Engineer: The target is a NIL domain-containing protein from Zeaxanthinibacter, possibly just one domain of it: MKVLAHVKDFSSISDKMKIQRNLSKIMNVRILDSDLHTQALTILCGNEFALEQAIRELDRIGLPATFQVLNGQKRSSERSPQPVI

The starting antibody Fv is: VH: EVQLQESGPSLVKPSQTLSLTCSVTGDSVTRDYWSWIRKFPGNKLEYMGYIDNSGNTYYHPSLKSRISITRDTSKNQHYLQLSSVTTEDTATYYCANLSGTYWGEGTLVTVSA VL: DIVLTQSPATLSVTPGDSVSLSCRASQSVAQLLHWYQQKSHESPRLLIKYASTSMSGIPSRFSGSGSGTDFTLSINSVETEDFGMYFCQQSFSNAYTFGGGTKLEIK

Predicted starting complex, target first:
Amino acid sequence: MKVLAHVKDFSSISDKMKIQRNLSKIMNVRILDSDLHTQALTILCGNEFALEQAIRELDRIGLPATFQVLNGQKRSSERSPQPVI
Amino acid sequence: EVQLQESGPSLVKPSQTLSLTCSVTGDSVTRDYWSWIRKFPGNKLEYMGYIDNSGNTYYHPSLKSRISITRDTSKNQHYLQLSSVTTEDTATYYCANLSGTYWGEGTLVTVSA
Amino acid sequence: DIVLTQSPATLSVTPGDSVSLSCRASQSVAQLLHWYQQKSHESPRLLIKYASTSMSGIPSRFSGSGSGTDFTLSINSVETEDFGMYFCQQSFSNAYTFGGGTKLEIK
């Protein structure tokens, strides 16, 4: 699942490094993009547990986020194979 | 389609261990995280715990000394064991996936002398 | 434990009324707050995930809002099949908890 997060307190390169270090320790979480000017963070979560861990960690380090789940907001009853990127 | 079904005894005596089975069809038990939830008389829900796809468990602190959640990948099942039960453990027990999108029908377990 | 307080405990309405159900957390749960419906003799049904994301197949009259400690489930124009129990649930802590529930009943 791809998640777009807004991190209202994301204001420095130090914050960017803090996010990268702490989220890299979480299983099944990968940072796809971070933009200090828009305070935006895009992450790839392997499952809902990984998303919960990422949001919990951002809150713990003082960089709480609001978020929107992209492309995985609902489950389809039918799923076709997806090409590997 | 994913389907979950609870099975086990409907009556358990105090001090015994409650053992329930959740049978999963339509998906592999290793592809999701699996939970046990119970509903007490009076419509109160308690999230008991869950098991992740690596076999690690997460338990509600109030149950941690008495609860065990395990799985058998060859049978595509996961299990609840609750030891030292009292009448306060009388409830309808549900299995579900962690996201809450799939639920079993529930099974009423009464703890009575 | 994170305590979720739901209000009102019972809400008596006529079909066609619009209603709001409240869930208040004892501490911030961010957006990790979810809404379930449970009708008599049925299993819980997930309606809303992450405060505001409607699940597939949920009627559009259901919507969720809030973040942090204060959350609302709204039902626009209640239908007869909507009567039953409604629960909020948080997944912010590893000790997941449910609210005490709101009973939606016919007036």

What is the site like?

Analyst: It combines a helical face, including Glu48, Phe49, Glu52, Ile55, Arg56 and Asp59, with a strand running from Thr66 to Val69. Binder residues carry VH or VL, numbered sequentially along each chain; all others are the target's. Nothing here has been made or measured, so every structure and outcome is a prediction.

Engineer: What does VH p.Leu98Ile + p.Ser99Asp do?

Analyst: It scores far below the starting design. These CDR-H3 residues originally graze Phe49 and Glu48, respectively, and the candidate has no reliable pose. Aspartate may repel Glu48, but the two mutations cannot be separated.

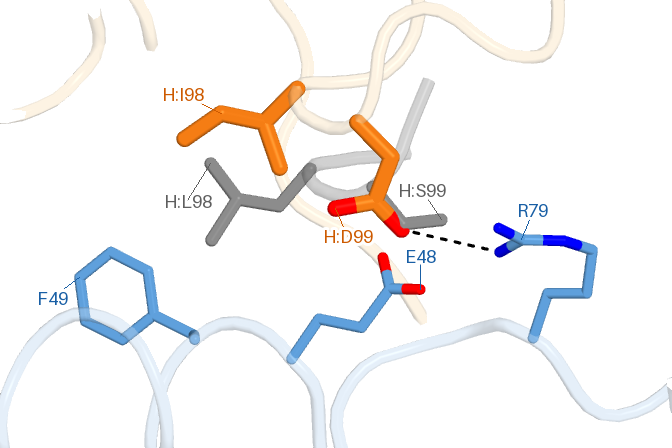
VH p.Leu98Ile + p.Ser99Asp near Glu48 and Phe49, with old side chains gray, new ones orange and target residues blue. These views use one predicted model apiece and draw its polar contacts as dashes; the description keeps to bonds found in a majority of the models.

Engineer: And VL p.Tyr50Lys + p.Ser54Thr + p.Ser91Pro?

Analyst: That also lands far below the start, with no dependable pose. VL Tyr50 normally rests on Leu51, Phe67 and Val69, a greasy patch probably ill-suited to lysine. Proline cannot reproduce VL Ser91's side-chain hydrogen bond to Glu52.

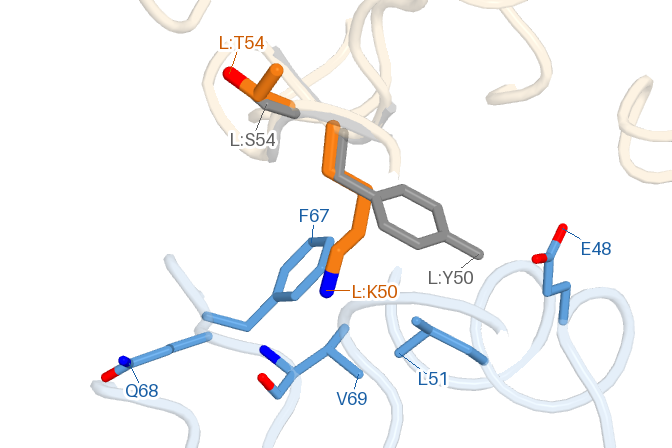
VL p.Tyr50Lys + p.Ser54Thr laid onto the earlier pose, near Leu51, Phe67 and Val69.

Engineer: What about VL p.Gln31Met + p.Ser91Asp + p.Phe92Arg + p.Tyr96His?

Analyst: Far below the start again, and its placement is uncertain. It replaces VL Gln31, which hydrogen-bonds to Phe67's backbone, and both hydrogen-bond partners of Glu52. VL Asp91 near Glu52 and VL Arg92 near Arg56 could also bring like charges together.

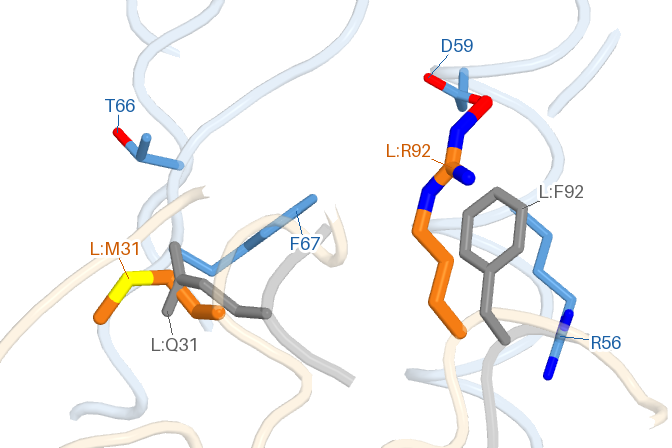
VL p.Phe92Arg + p.Gln31Met with Arg56, Asp59, Thr66 and Phe67.

Engineer: How does VL p.Thr53Gln + p.Ser91His fare?

Analyst: It scores far above the start and becomes the running best. In CDR-L3, VL His91 keeps serine's hydrogen bonds to Glu52 and Arg56 and adds packing against Glu52. VL Gln53 brushes Phe67 and Val69, where threonine has no steady contact. As the pose shifts, VL Tyr50 gains a bond to Glu52 and VL Tyr96 loses one. Fuller coverage of the glutamate plausibly helps, though either mutation could be responsible.

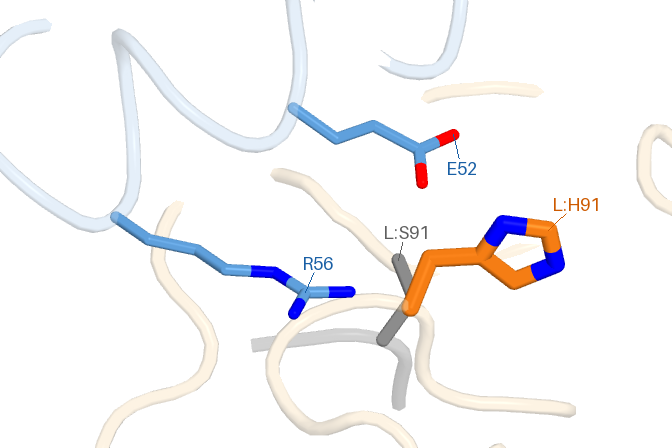
VL p.Ser91His beside Glu52 and Arg56.

Engineer: On that background, VH p.Tyr33His + p.Tyr102Phe with VL p.Leu32Pro + p.Phe92Val?

Analyst: The candidate falls far below the running best and has no trustworthy pose. It shrinks three packing residues: VH Tyr33 on Phe49, VL Leu32 on Glu52, Ile55 and Phe67, and VL Phe92 on Arg56 and Asp59. Proline may also distort CDR-L1.

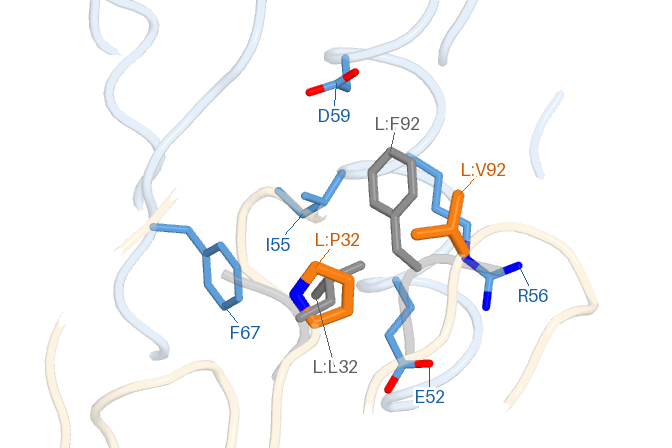
VL p.Leu32Pro + p.Phe92Val laid onto the earlier pose, near Ile55, Arg56 and Phe67.

Engineer: What of VH p.Val29Ile + p.Asp52Ser with VL p.Asn94Gln?

Analyst: It scores below the running best. Neither VH position touches the target steadily, before or after. VL Asn94 hydrogen-bonds to Arg56, whereas the longer glutamine only skims Phe49; losing that bond may matter.

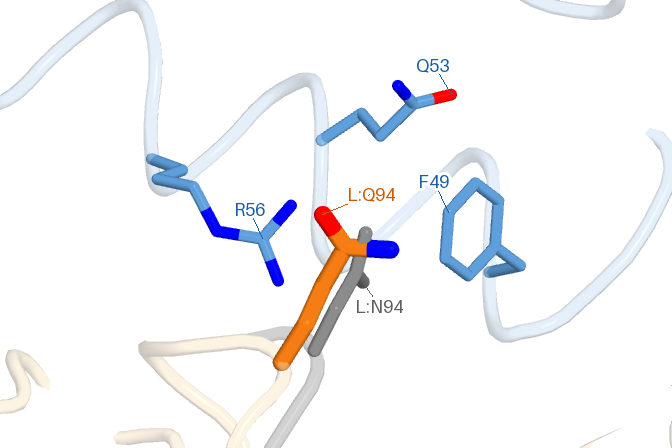
VL p.Asn94Gln near Phe49 and Arg56.

Engineer: And VL p.His91Ser + p.Asn94Asp + p.Tyr96Arg?

Analyst: This too comes in below the running best. VL Asp94 forms a salt bridge with Arg56, and VL Arg96 trades tyrosine's bond to Arg56 for a bridge with Glu52. But VL positions 91 and 50 stop packing on Glu52, and the charge pairs apparently do not compensate.

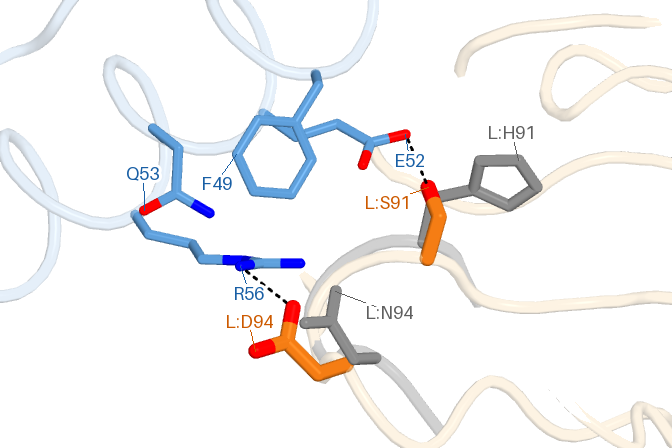
VL p.His91Ser + p.Asn94Asp with Glu52 and Arg56.

Engineer: Where does VL p.Tyr50Leu + p.Ser56Leu + p.Phe92Asn land?

Analyst: Far below the running best. VL Leu50 touches Ile55 instead of tyrosine's Leu51, Glu52 and Phe67, and VL Asn92 keeps only a backbone bond to Arg56. VL Gln31 and VL Leu32 also let go of Phe67, suggesting that the aromatic rings help seat the light chain.

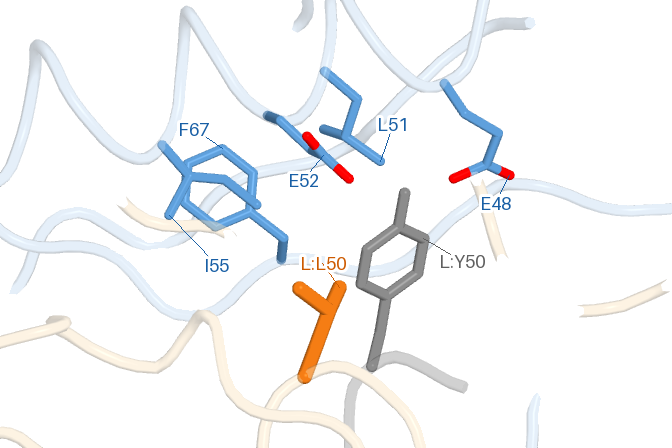
VL p.Tyr50Leu with Leu51, Glu52, Ile55 and Phe67.

Engineer: How about VH p.Asp52Ser + p.Tyr58Ala with VL p.Phe92Lys + p.Asn94Asp?

Analyst: Its score is below the running best. VL Lys92 preserves phenylalanine's contacts and adds a salt bridge to Asp59, while VL Asp94 bridges to Arg56. The VH positions make no steady contact, and VL Lys49 loses packing on Glu48. The contacts do not clearly explain the drop.

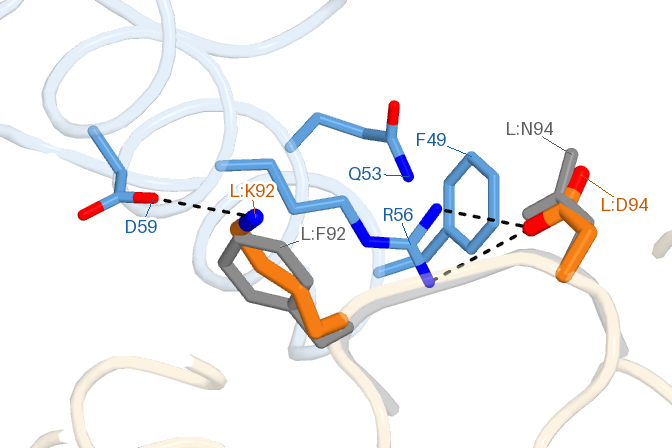
VL p.Phe92Lys + p.Asn94Asp with Arg56 and Asp59.

Engineer: And VL p.Ala30Tyr + p.Leu32Phe + p.His91Ala + p.Phe92Lys?

Analyst: The set scores below the running best. CDR-L1 gains contact: VL Tyr30 covers Ile55, Arg56 and Asp59, and VL Phe32 adds Leu51. However, VL Ala91 and VL Lys92 lose the hydrogen bonds and packing on Glu52 and Arg56, which may outweigh that gain.

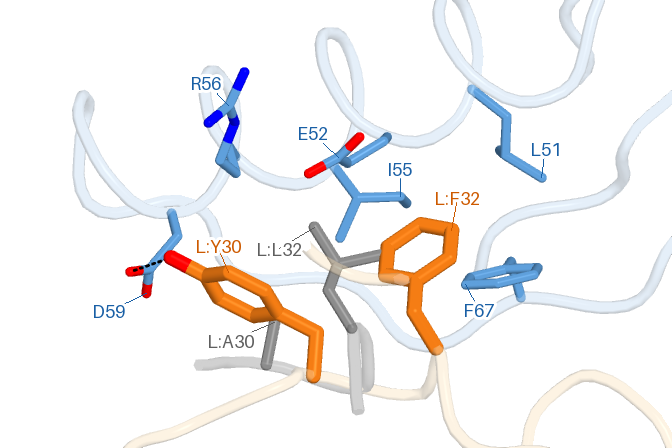
VL p.Leu32Phe + p.Ala30Tyr with Leu51, Ile55, Arg56 and Asp59.

Engineer: What happens with VH p.Tyr33Val and VL p.Ala30Leu + p.Phe92Leu + p.Ser93Arg?

Analyst: It drops far below the running best. VH Val33 still meets Phe49 and VL Leu30 reaches Asp59, but VL Leu92 loses phenylalanine's packing on Arg56 and Asp59. VL Arg93, like serine, only grazes Arg56. Removing two rings and adding positive charge there may all contribute.

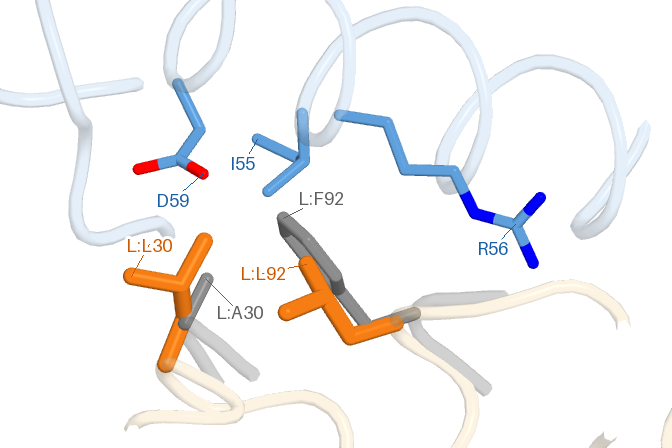
VL p.Phe92Leu + p.Ala30Leu with Ile55, Arg56 and Asp59.

Engineer: And VL p.Met55Leu + p.Asn94Gln?

Analyst: The pair scores below the running best. VL position 55 stays off the target, while VL Gln94 again trades the Arg56 bond for faint contacts. VL Tyr50 also releases Glu52, so the cost may be partly indirect.

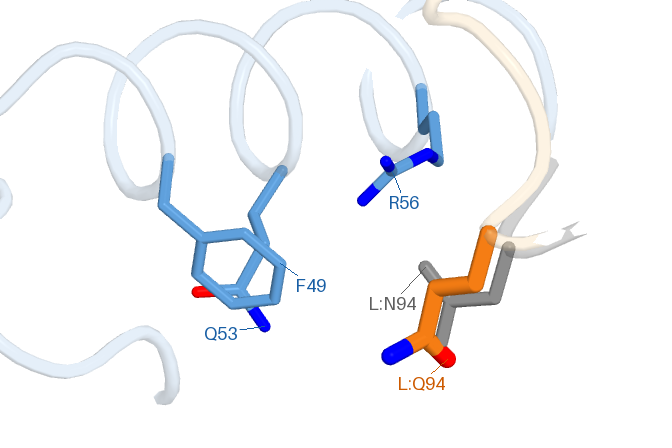
VL p.Asn94Gln with Phe49 and Arg56.

Engineer: What about VH p.Tyr50Met + p.Asp52Ser with VL p.Ser52Thr?

Analyst: It scores above the running best and replaces it, so all three carry forward. In CDR-H2, VH Met50 packs against Phe49, which tyrosine only grazes, and VH Tyr58 joins in. Flexible methionine may fit that ring better, though it is not tested alone; the other two mutated positions make no steady contact. VL Tyr96 regains its Glu52 bond as VL Tyr50 loses its own.

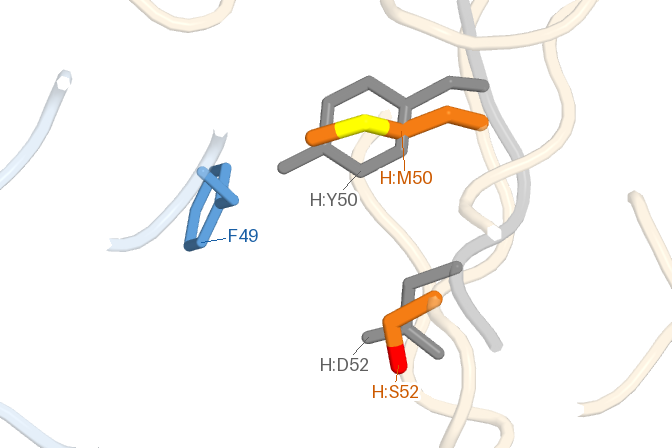
VH p.Tyr50Met + p.Asp52Ser with Phe49.

Engineer: From there, VH p.Val29Ile + p.Thr101Asp with VL p.Asn94Gln?

Analyst: That comes out below the running best. Both VH positions remain out of steady contact. VL Gln94 and VL Tyr96 lose their bonds to Arg56, and VH Tyr58 and VH Leu98 slip off Phe49, probably loosening both patches.

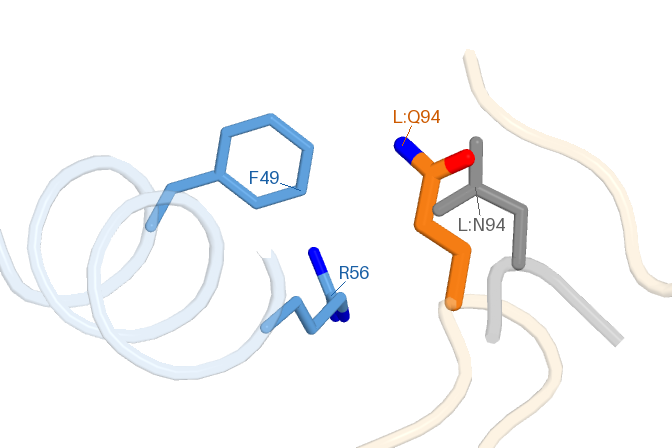
VL p.Asn94Gln between Phe49 and Arg56.

Engineer: How does VH p.Tyr33Leu + p.Ser99Tyr do?

Analyst: It scores far below the running best. VH Tyr99 outreaches serine, packing on Glu48 and bonding to Glu52. Yet VH Leu33 retains little of tyrosine's hold on Phe49, and VL Tyr96 loses its Glu52 packing and Arg56 bond. Either the lost ring or the new bulk could be responsible.

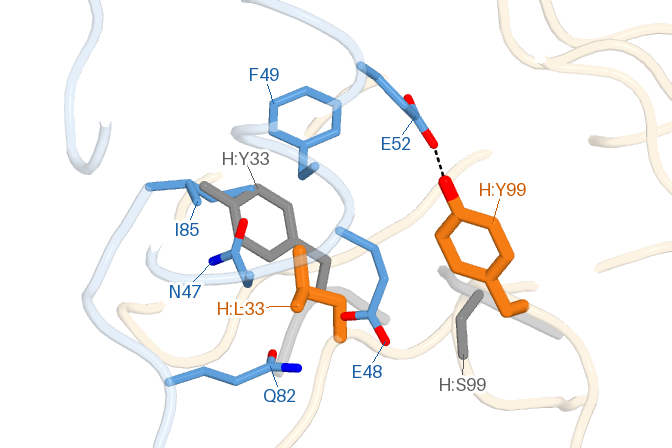
VH p.Ser99Tyr + p.Tyr33Leu with Glu48, Phe49 and Glu52.

Engineer: And VH p.Tyr33Asn with VL p.Gln31Leu + p.Tyr96Phe?

Analyst: Far below the running best, in a different pose. VH Asn33 leaves Phe49 for His6 and Ile85. VL Leu31 moves from the strand to Glu52 and Ile55, and VL Phe96 lacks the hydroxyl that bonds to Glu52 and Arg56. The original side chains likely fix the orientation together.

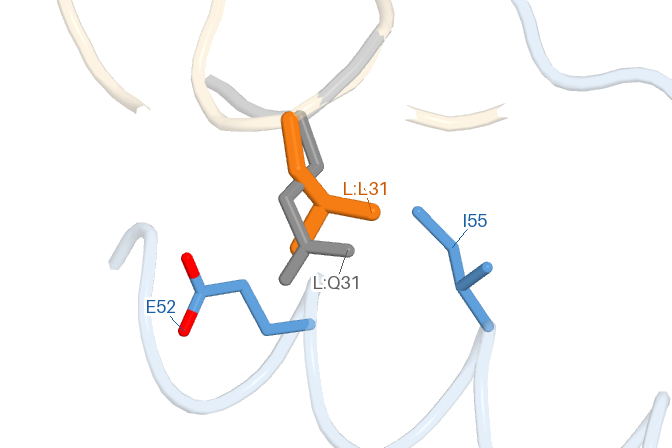
VL p.Gln31Leu near Glu52 and Ile55, with the old binder laid onto the new pose.

Engineer: What about VH p.Val29Ile + p.Ser99Leu + p.Thr101Asp with VL p.Asn94Gln?

Analyst: This candidate scores above the running best and takes over. It differs from the earlier VH p.Val29Ile + p.Thr101Asp candidate only by VH p.Ser99Leu, so leucine earns the credit in this background. It packs against Glu48, which serine merely brushes, presumably using the glutamate's nonpolar stem. VH Leu98 joins it, and VL Gln94 settles on Phe49. The gain comes despite lost Arg56 bonds, a lost salt bridge from VL Lys49 to Glu48, and VH Asp32 approaching that glutamate.

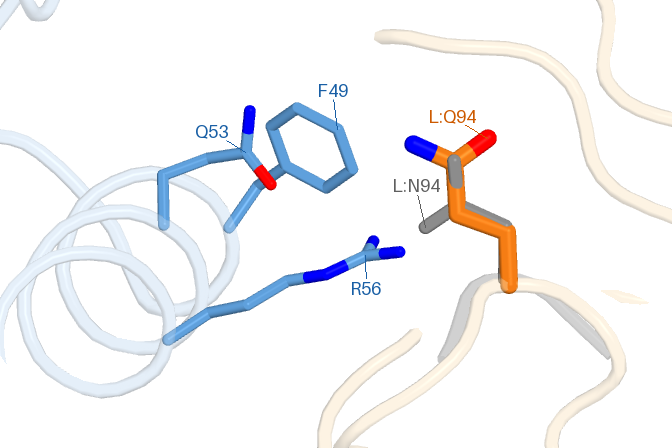
VL p.Asn94Gln beside Phe49 and Arg56.

Engineer: Which design is best overall?

Analyst: That last one, which scores far above the start and has a confidently predicted interface. It carries VH p.Val29Ile + p.Tyr50Met + p.Asp52Ser + p.Ser99Leu + p.Thr101Asp and VL p.Ser52Thr + p.Thr53Gln + p.Ser91His + p.Asn94Gln: VH: EVQLQESGPSLVKPSQTLSLTCSVTGDSITRDYWSWIRKFPGNKLEYMGMISNSGNTYYHPSLKSRISITRDTSKNQHYLQLSSVTTEDTATYYCANLLGDYWGEGTLVTVSA VL: DIVLTQSPATLSVTPGDSVSLSCRASQSVAQLLHWYQQKSHESPRLLIKYATQSMSGIPSRFSGSGSGTDFTLSINSVETEDFGMYFCQQHFSQAYTFGGGTKLEIK

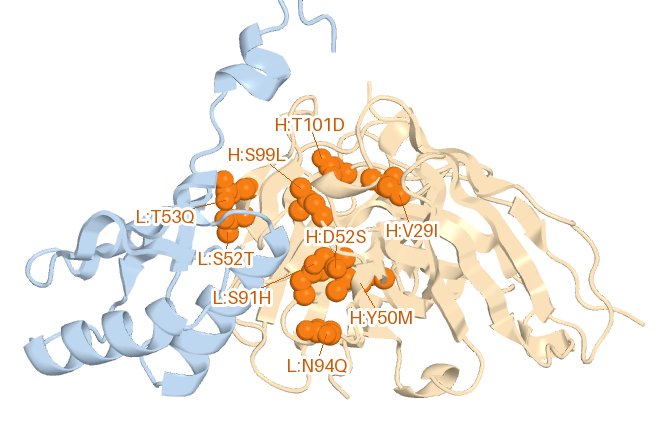
The final complex, with the target pale blue, the binder pale orange and side chains that differ from the start as orange spheres.

Engineer: So what does this target want from a binder?

Analyst: The predictions favor hydrophobic cover around Phe49 and Glu48, from VH Tyr33, Met50, Leu98 and Leu99. Glu52 suits rings that both pack and hydrogen-bond, as VL His91 and Tyr96 do. VL Leu32 and Tyr50 cover the nonpolar patch around Phe67, VL Gln31 and Gln53 bond to the strand's backbone, and VL Phe92 lies across Arg56 and Asp59.

They disfavor replacing VH Tyr33, VL Tyr50 or VL Phe92, and prolines at the light-chain contacts, although those mutations always come with others. Candidates that add salt bridges also score lower, so close packing with well-placed hydrogen bonds looks more promising here than extra charge.